# Reading a Nanobody Interface, One Substitution at a Time

The residue to look for first on this target surface is a tryptophan. It is the only one at the site, and it shares the neighborhood with acidic residues, basic residues and a few small or greasy ones. The target is a DUF4031 domain-containing protein, and the binder is a nanobody, a single antibody domain that reaches its partner mainly through three loops, CDR1, CDR2 and CDR3.

Target sequence: MTVYVDSLMSRGWKMRGHSVKNCHMFTDGDISELHDMAEAIGMKRSWFQNKRVPHYDLREVRRNDAIKLGAVSVTNREAVLIWRKMK

Starting nanobody: EVQLAESGGGLVEPGGSLRLSCAASGRTSSIDPMGWGRQAPGKQRELVATITRSGIAYYVDSVKGRFTISRDNAKNTVYLQMNSLKPEDTAVYYCNATLDTRISEDDTSWGQGTQVTVSS

Here is the predicted structure of the unmutated complex.
Amino acid sequence: MTVYVDSLMSRGWKMRGHSVKNCHMFTDGDISELHDMAEAIGMKRSWFQNKRVPHYDLREVRRNDAIKLGAVSVTNREAVLIWRKMK
Amino acid sequence: EVQLAESGGGLVEPGGSLRLSCAASGRTSSIDPMGWGRQAPGKQRELVATITRSGIAYYVDSVKGRFTISRDNAKNTVYLQMNSLKPEDTAVYYCNATLDTRISEDDTSWGQGTQVTVSS
């Protein structure tokens, strides 16, 4: 199983006037593994972003949970390299 | 509006076993996932194990192979079988349940905890 999380970054989204950081959680393997991990960390399936790189957007707490449950932390540069191989 | 009641904690020797139970009541049809966390004195609460409604289980590395999480959806109950217990497993163990809603990631419900003490 290879589920990745990249780095937390501010992407312009705010909550109660504060900048909110998020990261991407994605897989280069079977999409069911991504969905299973997302469910296990409390993400709803409707939050799935079925885009060129299928992914979930995670805030810090969920990112930390994913890592503790086996997701692989990658730098944003590493994530881009993985994404390029996924077409 | 989800109530969680833990049981099964106690004092056990190293290498021993305990089985924790947690019954959920209230708005239980929206729960996914359920799980366990623990907090040792002077430390932050840490994740131990989680299980989805469909039964997919995940564990942190420190408990893999020793702990087994399971759930009975008909009883809205989650279990943690803890084998080969070590002194470092000593903590208050908390059950948690996450509501299957779009509300904030901060809406996880936690129980009051059950003490597990592993010492000779």

Residues are numbered sequentially along each chain, so nanobody positions may differ from standard antibody schemes. The tryptophan is Trp47 of the target. On one side of the site lie the target's helical residues Glu33, Asp36, Met37, Glu39 and Ala40, a mostly acidic patch with a small hydrophobic component. Elsewhere are the basic residues Lys44, Arg59 and Arg62, and the hydrophobic Leu69.

In the starting model, the binder's CDR2 did much of the work. Its Tyr58 lay against the target's Asp36, Met37, Ala40 and Leu69, and its side chain hydrogen-bonded to the backbone of Met37. Thr50 made a side-chain hydrogen bond to the backbone of Ala40, and Ile56 rested on Asp36. From CDR1, Asp32 sat near Glu39 and Pro33 touched Ala40 and Gly42. From CDR3, Glu105 lay against Arg59 and Arg62. The framework residue Leu47 contacted Asp65 and Leu69.

Everything here was computed: a structure prediction model built each complex, and its own judgment of the interface, not a laboratory measurement, sorted the outcomes. Each trial changed the working design, meaning the best one so far, and a change was kept only if it came out ahead.

Trial 1. The substitution was Tyr58His, in CDR2. It was strongly disfavored by the calculation, and the working design stayed as it was. Tyr58 had covered Asp36, Met37, Ala40 and Leu69 of the target while hydrogen-bonding to the backbone of Met37. With histidine, the model settled on no reliable placement, so no new contacts can be read. Histidine is also aromatic, but it is smaller and more polar than tyrosine, which probably suits the hydrophobic part of this patch less well.

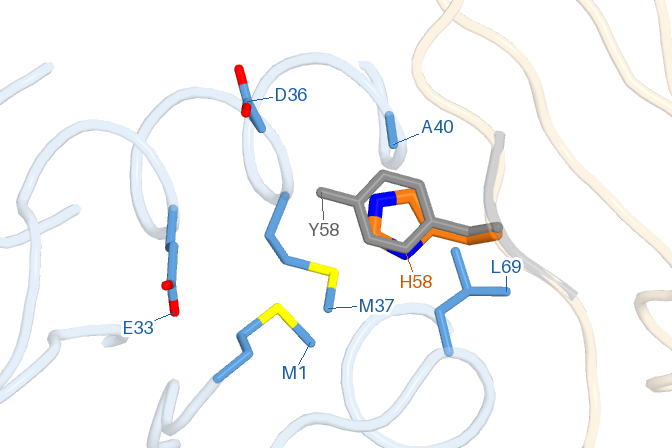
Close-up of Tyr58His, with the variant laid onto the earlier design's pose and the old side chain in gray, the new one in orange and the target's Met1, Glu33, Asp36, Met37, Ala40 and Leu69 in blue. Throughout, dashed lines are the polar contacts of just the one model drawn; the discussion ignores those that don't recur across predictions.

Trial 2. Here Arg102Tyr replaced a long, positively charged side chain in CDR3 with an aromatic one. The variant came out behind in the prediction and was not carried forward. Arg102 had made only slight contact with the target's Lys44 and Trp47, so little was there to lose. The tyrosine variant gave no trustworthy pose, and the contacts do not explain why it fell behind.

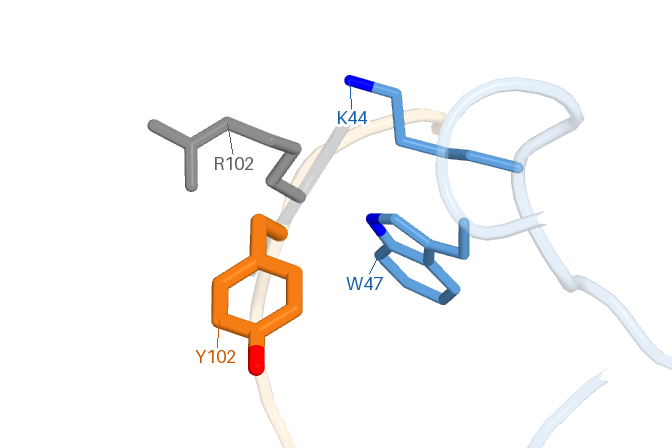
Close-up of Arg102Tyr near the target's Lys44 and Trp47.

Trial 3. Thr108Phe placed a large aromatic group near the end of CDR3. The calculation neither favored nor disfavored it, so the working design kept its threonine. Thr108 had no steady contact with the target, whereas Phe108 lay against Val61 and Arg62. The added contact brought no predicted gain, a reminder that touching more of a target is not the same as scoring better against it.

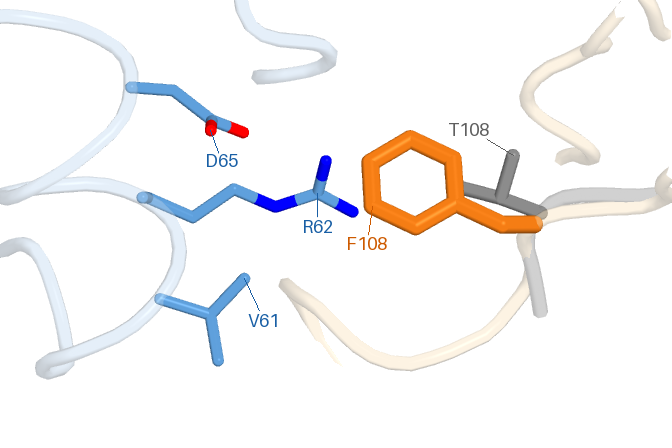
Close-up of Thr108Phe with the target's Val61, Arg62 and Asp65.

Trial 4. Two substitutions arrived together, Ile56Gln/Thr101Ala, one in CDR2 and one in CDR3. The pair came out far behind in the prediction, and neither change was retained. Ile56 had rested on the target's Asp36, while Thr101 only grazed Lys44. The model found no dependable arrangement for the double variant, so its contacts cannot be compared. The more substantial of the two lost contacts was at position 56, but the trial does not show which change did the harm.

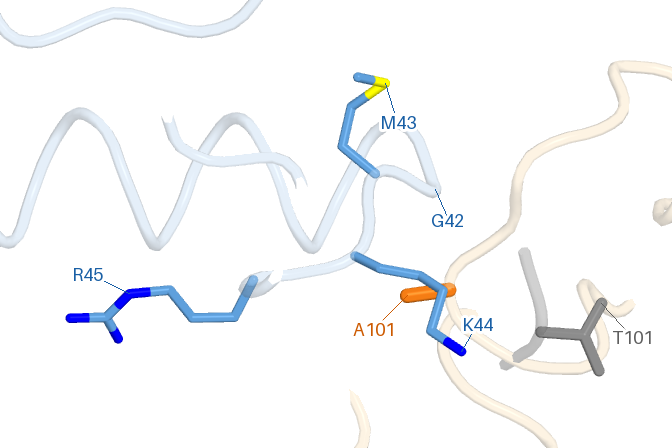
Close-up of Thr101Ala, with the variant laid onto the earlier design's pose, and the target's Gly42, Met43, Lys44 and Arg45.

Trial 5. Ile103Thr exchanged a greasy CDR3 side chain for a smaller, more polar one. It finished level with the working design, which therefore did not change. Ile103 had made slight contact with the target's Trp47, and Thr103 made no steady contact at all. Nearby, the binder's Asp100 gained a salt bridge with Lys44, and the backbone of Thr101 gained a hydrogen bond to the same lysine. Why these additions brought no advantage is not clear from the contacts.

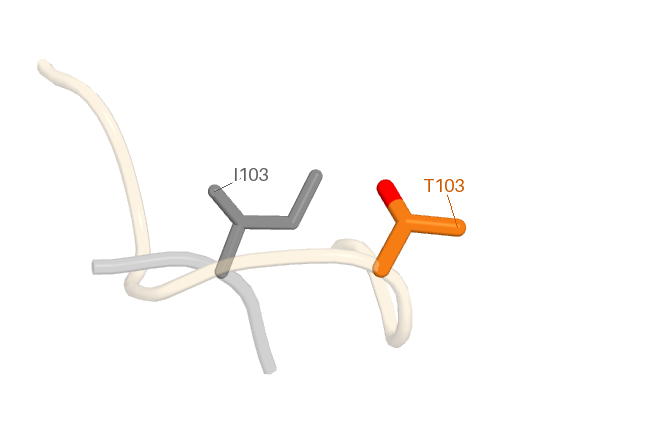
Close-up of Ile103Thr, with the old binder laid onto the new pose; no target residue is close enough to be drawn.

Trial 6. Glu105Gln, in CDR3, removed a negative charge while keeping nearly the same size and shape. The calculation favored it, and glutamine entered the working design. Glu105 had lain against the target's Arg59 and Arg62, with a backbone hydrogen bond to Arg62. Gln105 touched both arginines as well as Met43, Trp47 and Leu58, and its side chain hydrogen-bonded to the backbone of Asp57 and Arg59. Thr50 lost its contact with Leu69. Two arginines might seem to call for a glutamate, but a neutral, polar side chain may fit better where charged, hydrophobic and backbone groups meet.

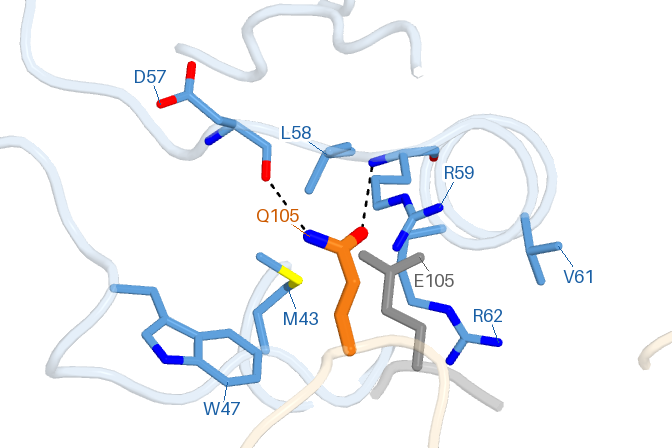
Close-up of Glu105Gln with the target's Met43, Trp47, Asp57, Leu58, Arg59, Val61 and Arg62.

Trial 7. The next pair was Asp32Gly/Tyr58Phe, joining a CDR1 change to one in CDR2. It came out ahead in the prediction, and both substitutions were carried forward. Asp32 had sat against the target's Glu39, two negative charges side by side; Gly32 scarcely met that residue. Phe58 kept all four of tyrosine's packing partners, Asp36, Met37, Ala40 and Leu69, but gave up the hydrogen bond to Met37. The backbone of Arg53 gained a hydrogen bond to Glu39, while Pro33 lost Ala40 and Gly42, and Gln105 lost Leu58. Relief of the charge repulsion is a plausible reason for the gain, though the two changes were never separated.

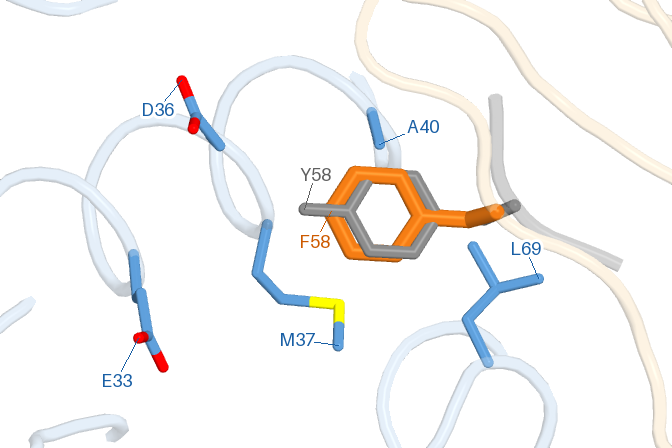
Close-up of Tyr58Phe with the target's Glu33, Asp36, Met37, Ala40 and Leu69.

Trial 8. Arg102Asn returned to CDR3 with a shorter, uncharged side chain. The prediction put it on a par with the working design, and arginine remained. By this stage Arg102 was more engaged than at the start: it lay against the target's Gly42 and Lys44, its side chain hydrogen-bonded to the backbone of Gly42, and its own backbone hydrogen-bonded to Lys44. Asn102 kept only the last of these, while Gln105 regained contact with Leu58. The side-chain contacts of Arg102 therefore seem to have been worth little in the calculation.

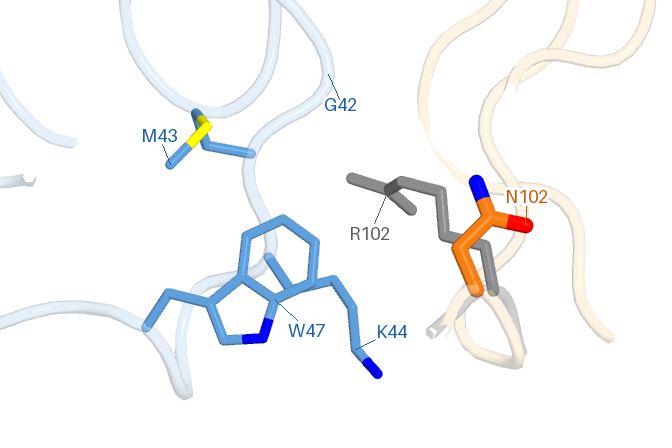
Close-up of Arg102Asn with the target's Gly42, Met43, Lys44 and Trp47.

Trial 9. Arg53Asn/Tyr59Phe altered two CDR2 positions. The pair was disfavored by the calculation and left the working design untouched. The backbone of residue 53 hydrogen-bonded to the target's Glu39 both before and after, and residue 59 made the same faint contact with Lys68 and Leu69. With the listed contacts unchanged, they offer no explanation. Arginine's positive charge near Glu39 was lost, which may have mattered, but that is only a guess.

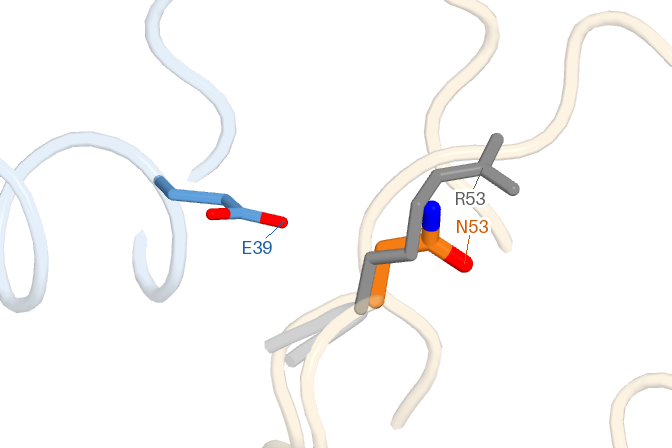
Close-up of Arg53Asn with the target's Glu39.

Trial 10. Gly32Asp/Phe58Thr restored the original aspartate in CDR1 and put a small, polar residue at position 58 in CDR2. This combination was heavily disfavored and was dropped. Gly32 had barely met the target's Glu39, whereas Phe58 had covered Asp36, Met37, Ala40 and Leu69. No reliable pose emerged for the variant. Threonine is much smaller than phenylalanine and the new aspartate brings a negative charge back near Glu39, so either change could have contributed.

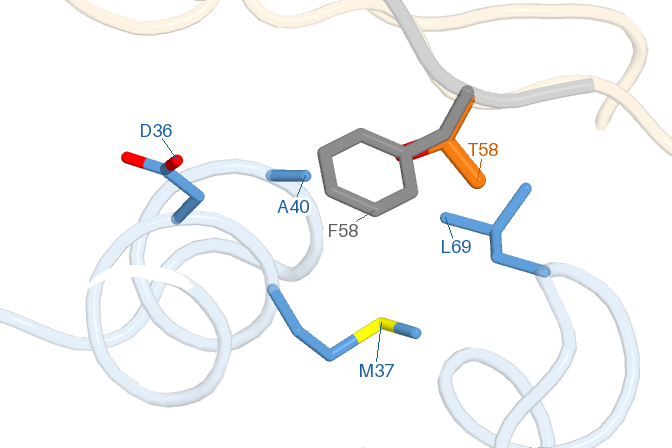
Close-up of Phe58Thr, with the variant laid onto the earlier design's pose, and the target's Asp36, Met37, Ala40 and Leu69.

Trial 11. Pro33Tyr/Tyr59Leu combined a bulky aromatic group in CDR1 with a smaller hydrophobic one in CDR2. The result was far behind in the prediction, and the working design did not move. Pro33 had rested on the target's Glu39; Tyr33 lay instead against Ala40, Ile41 and Gly42. Leu59 touched Lys68 and Leu69 as faintly as tyrosine had. Tyrosine's bulk may be poorly accommodated at position 33, although the pairing leaves that unproven.

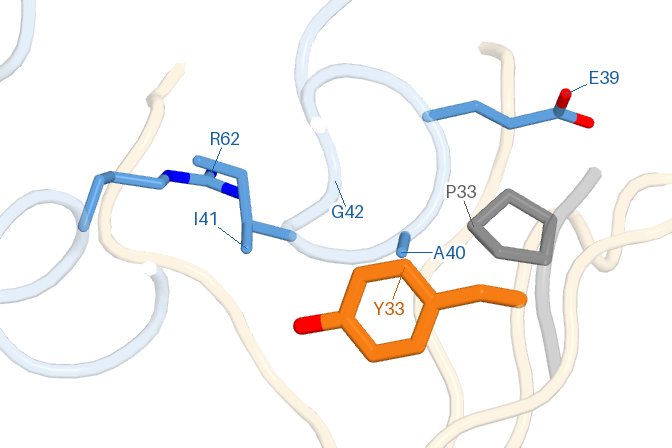
Close-up of Pro33Tyr with the target's Glu39, Ala40, Ile41, Gly42 and Arg62.

Trial 12. Tyr59Glu/Arg102Asp introduced two negative charges, one in CDR2 and one in CDR3. Together they made no real difference to the prediction, and neither was adopted. Glu59 lost the slight contact with the target's Lys68 and Leu69. Asp102 kept the backbone hydrogen bond to Lys44 but gave up arginine's other contacts with Gly42 and Lys44. Since both positions lost contacts without a penalty, neither original side chain appears essential here, unless opposing effects cancelled.

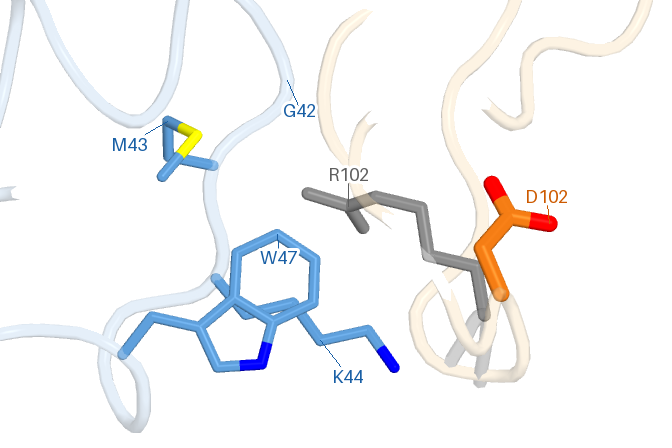
Close-up of Arg102Asp with the target's Gly42, Met43, Lys44 and Trp47.

Trial 13. Arg53His/Phe58Ser changed two CDR2 residues, one near the target's Glu39 and the other in the hydrophobic contact. The calculation disfavored the pair by a wide margin, so both original residues stayed. His53 lost the backbone hydrogen bond to Glu39, and Ser58 touched only Leu69, where Phe58 had also met Asp36, Met37 and Ala40. The whole pose shifted, and Thr52 and Ile56 lost their contacts with Ala40 and Asp36. Serine is probably too small to replace the aromatic ring, though histidine's share cannot be set aside.

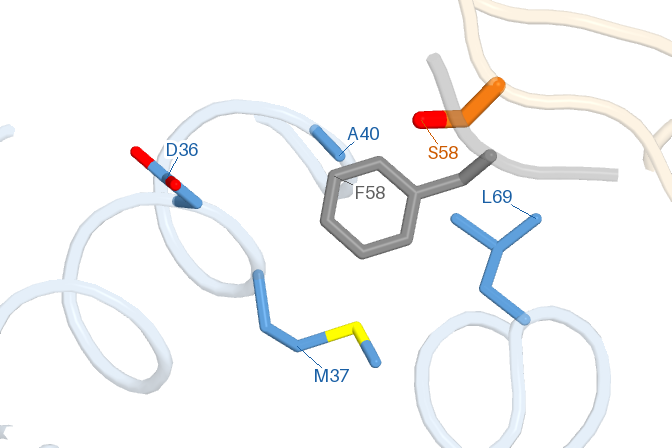
Close-up of Phe58Ser with the target's Asp36, Met37, Ala40 and Leu69.

Trial 14. Ile56Lys/Arg102Phe put a positive charge into CDR2 and took one out of CDR3. The pair was favored by the calculation, and both residues joined the working design. Ile56 had merely rested on the target's Asp36; Lys56 stayed against it and formed salt bridges with both Glu33 and Asp36. Phe102 retained the backbone hydrogen bond to Lys44 but not arginine's side-chain contacts. Gln105 added a backbone hydrogen bond to Arg62, and Thr52 lost Ala40. Opposite charges meeting at position 56 offer the clearest likely reason, but the pair shares the credit.

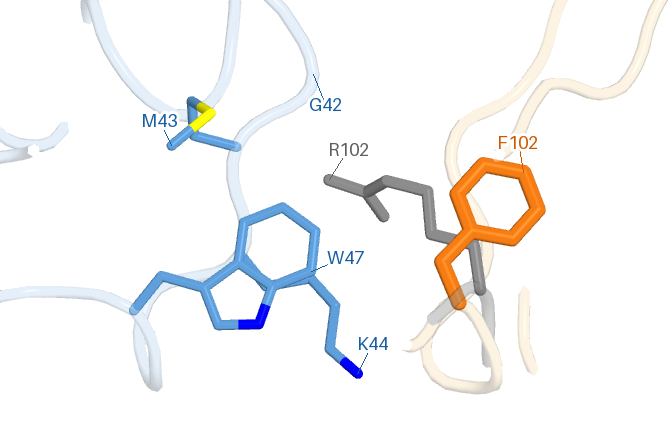
Close-up of Arg102Phe with the target's Gly42, Met43, Lys44 and Trp47.

Trial 15. Pro33Gly reduced a CDR1 residue to the smallest available. On its own, this substitution came out ahead in the prediction, and it was carried forward. Pro33 had packed against the target's Glu39, whereas Gly33 formed a backbone hydrogen bond to it. Phe102 also gained contact with Trp47. Glycine has no side chain to hold the backbone back, which may have allowed the closer approach to Glu39.

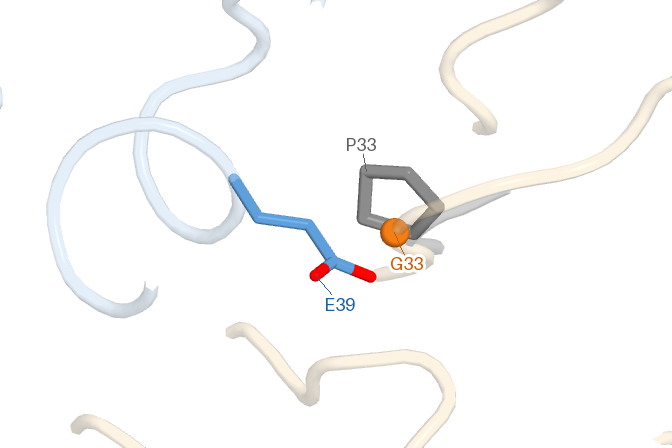
Close-up of Pro33Gly with the target's Glu39.

Trial 16. Thr50Ile/Phe102Glu made a CDR2 residue more hydrophobic and a CDR3 residue acidic. The double variant came out behind, and the working design was kept. Ile50 still lay against the target's Ala40 but could not keep threonine's side-chain hydrogen bond to that residue's backbone. Glu102 had no steady contact, losing both the backbone hydrogen bond to Lys44 and the packing on Trp47. Lys56 also lost its salt bridge with Asp36. The lost hydrogen bond at position 50 is one likely cost among several.

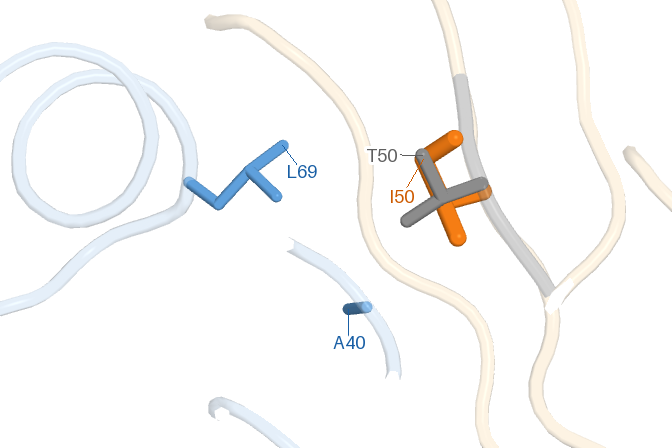
Close-up of Thr50Ile with the target's Ala40 and Leu69.

Trial 17. Phe58Thr/Asp106Leu tested threonine at position 58 again, now beside a charge-removing change in CDR3. It was very strongly disfavored, and the working design remained. Phe58 had packed against the target's Asp36, Met37, Ala40 and Leu69, and Asp106 had formed a salt bridge with Arg59. The variant gave no confident placement. Leucine cannot form that salt bridge and threonine cannot match phenylalanine's bulk, so both losses may have counted.

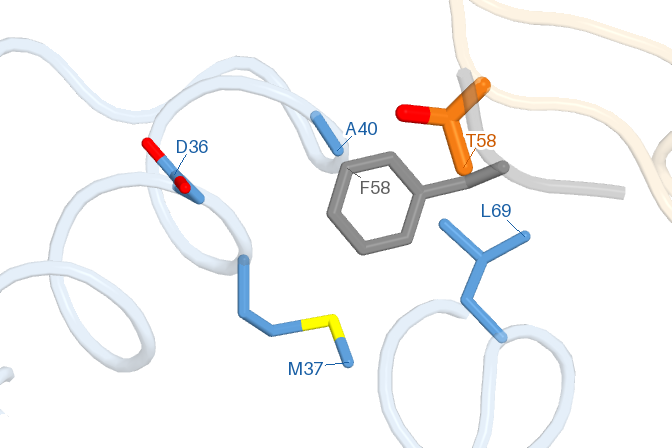
Close-up of Phe58Thr with the target's Asp36, Met37, Ala40 and Leu69.

Trial 18. Asp100Gln/Asp107Glu made two modest changes in CDR3. The prediction barely separated the variant from the working design, which kept both aspartates. Residue 100 hydrogen-bonded to the target's Lys44 through its backbone in both versions, which may be why the side chain could change without cost. Glu107 gained a backbone hydrogen bond to Arg62, where Asp107 had made only glancing contact, yet no advantage followed.

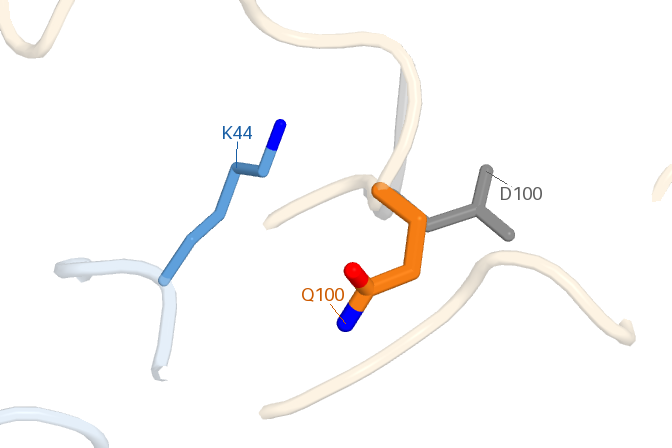
Close-up of Asp100Gln with the target's Lys44.

Trial 19. Thr101Ile/Ile103Phe made two CDR3 positions more hydrophobic. The outcome was again about even, and the substitutions were not taken up. Thr101 had brushed the target's Lys44, and Ile101 lost even that. Phe103 met Trp47 as lightly as isoleucine had, so the larger ring brought no fuller contact. Little changed at the interface, in keeping with the level result.

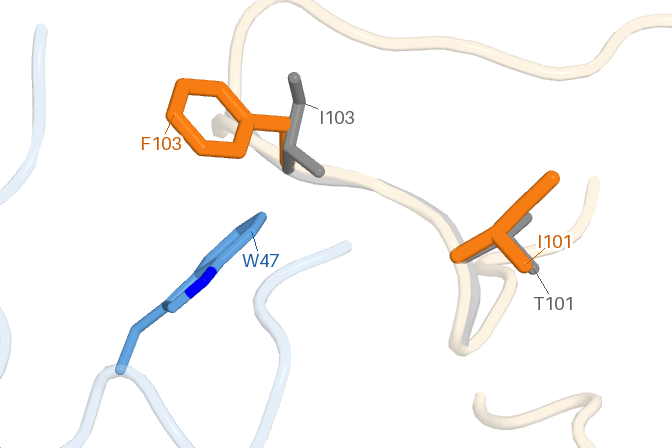
Close-up of Thr101Ile/Ile103Phe with the target's Trp47.

The best design overall was therefore the one reached in trial 15. It differs from the start by Asp32Gly, Pro33Gly, Ile56Lys, Tyr58Phe, Arg102Phe and Glu105Gln, and it came out far ahead of the starting design in the prediction. The model placed its interface with confidence, but whether it binds in reality is unknown.

Final nanobody: EVQLAESGGGLVEPGGSLRLSCAASGRTSSIGGMGWGRQAPGKQRELVATITRSGKAFYVDSVKGRFTISRDNAKNTVYLQMNSLKPEDTAVYYCNATLDTFISQDDTSWGQGTQVTVSS

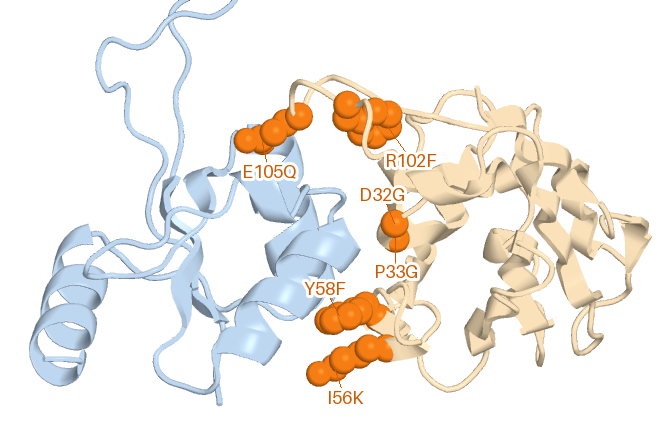
The whole final complex, with the target in pale blue, the binder in pale orange and the side chains that differ from the start as orange spheres.

What does this target want from a binder? The predictions favor a large, mostly hydrophobic aromatic residue at binder position 58, facing the target's Asp36, Met37, Ala40 and Leu69. Phenylalanine and tyrosine both served there. Histidine alone was strongly disfavored, and every variant with serine or threonine fared equally badly, though always with a second change alongside.

Around that anchor, charge should complement the target. Lysine at position 56 reaches the acidic Glu33 and Asp36, and it came out ahead together with Phe102. Near Glu39, the predictions favor little bulk and no added negative charge. Glycine at position 33 was favored on its own, while the evidence for glycine at position 32 comes only from paired changes. Arginine at position 53 is best left alone, since both variants that replaced it fell behind, again in pairs.

In CDR3, glutamine at position 105 is the best-supported choice: a neutral, polar side chain that meets Arg59, Arg62, Trp47 and nearby backbone, favored when changed alone. Keeping Asp106 opposite Arg59 and Thr50 against the backbone of Ala40 also seems prudent, although each was tested only once and in company.

Position 102 resists a simple rule. Tyrosine alone fell behind in the starting design, asparagine alone made no difference later, and phenylalanine succeeded beside Lys56. Its surroundings may matter as much as its side chain.

Finally, positions 100, 101, 103, 107 and 108 each accepted at least one substitution with little predicted effect, so they are less promising places to look for gains. The main things to avoid are a small or strongly polar residue at position 58, bulk at position 33, and the assumption that each new contact must improve the design.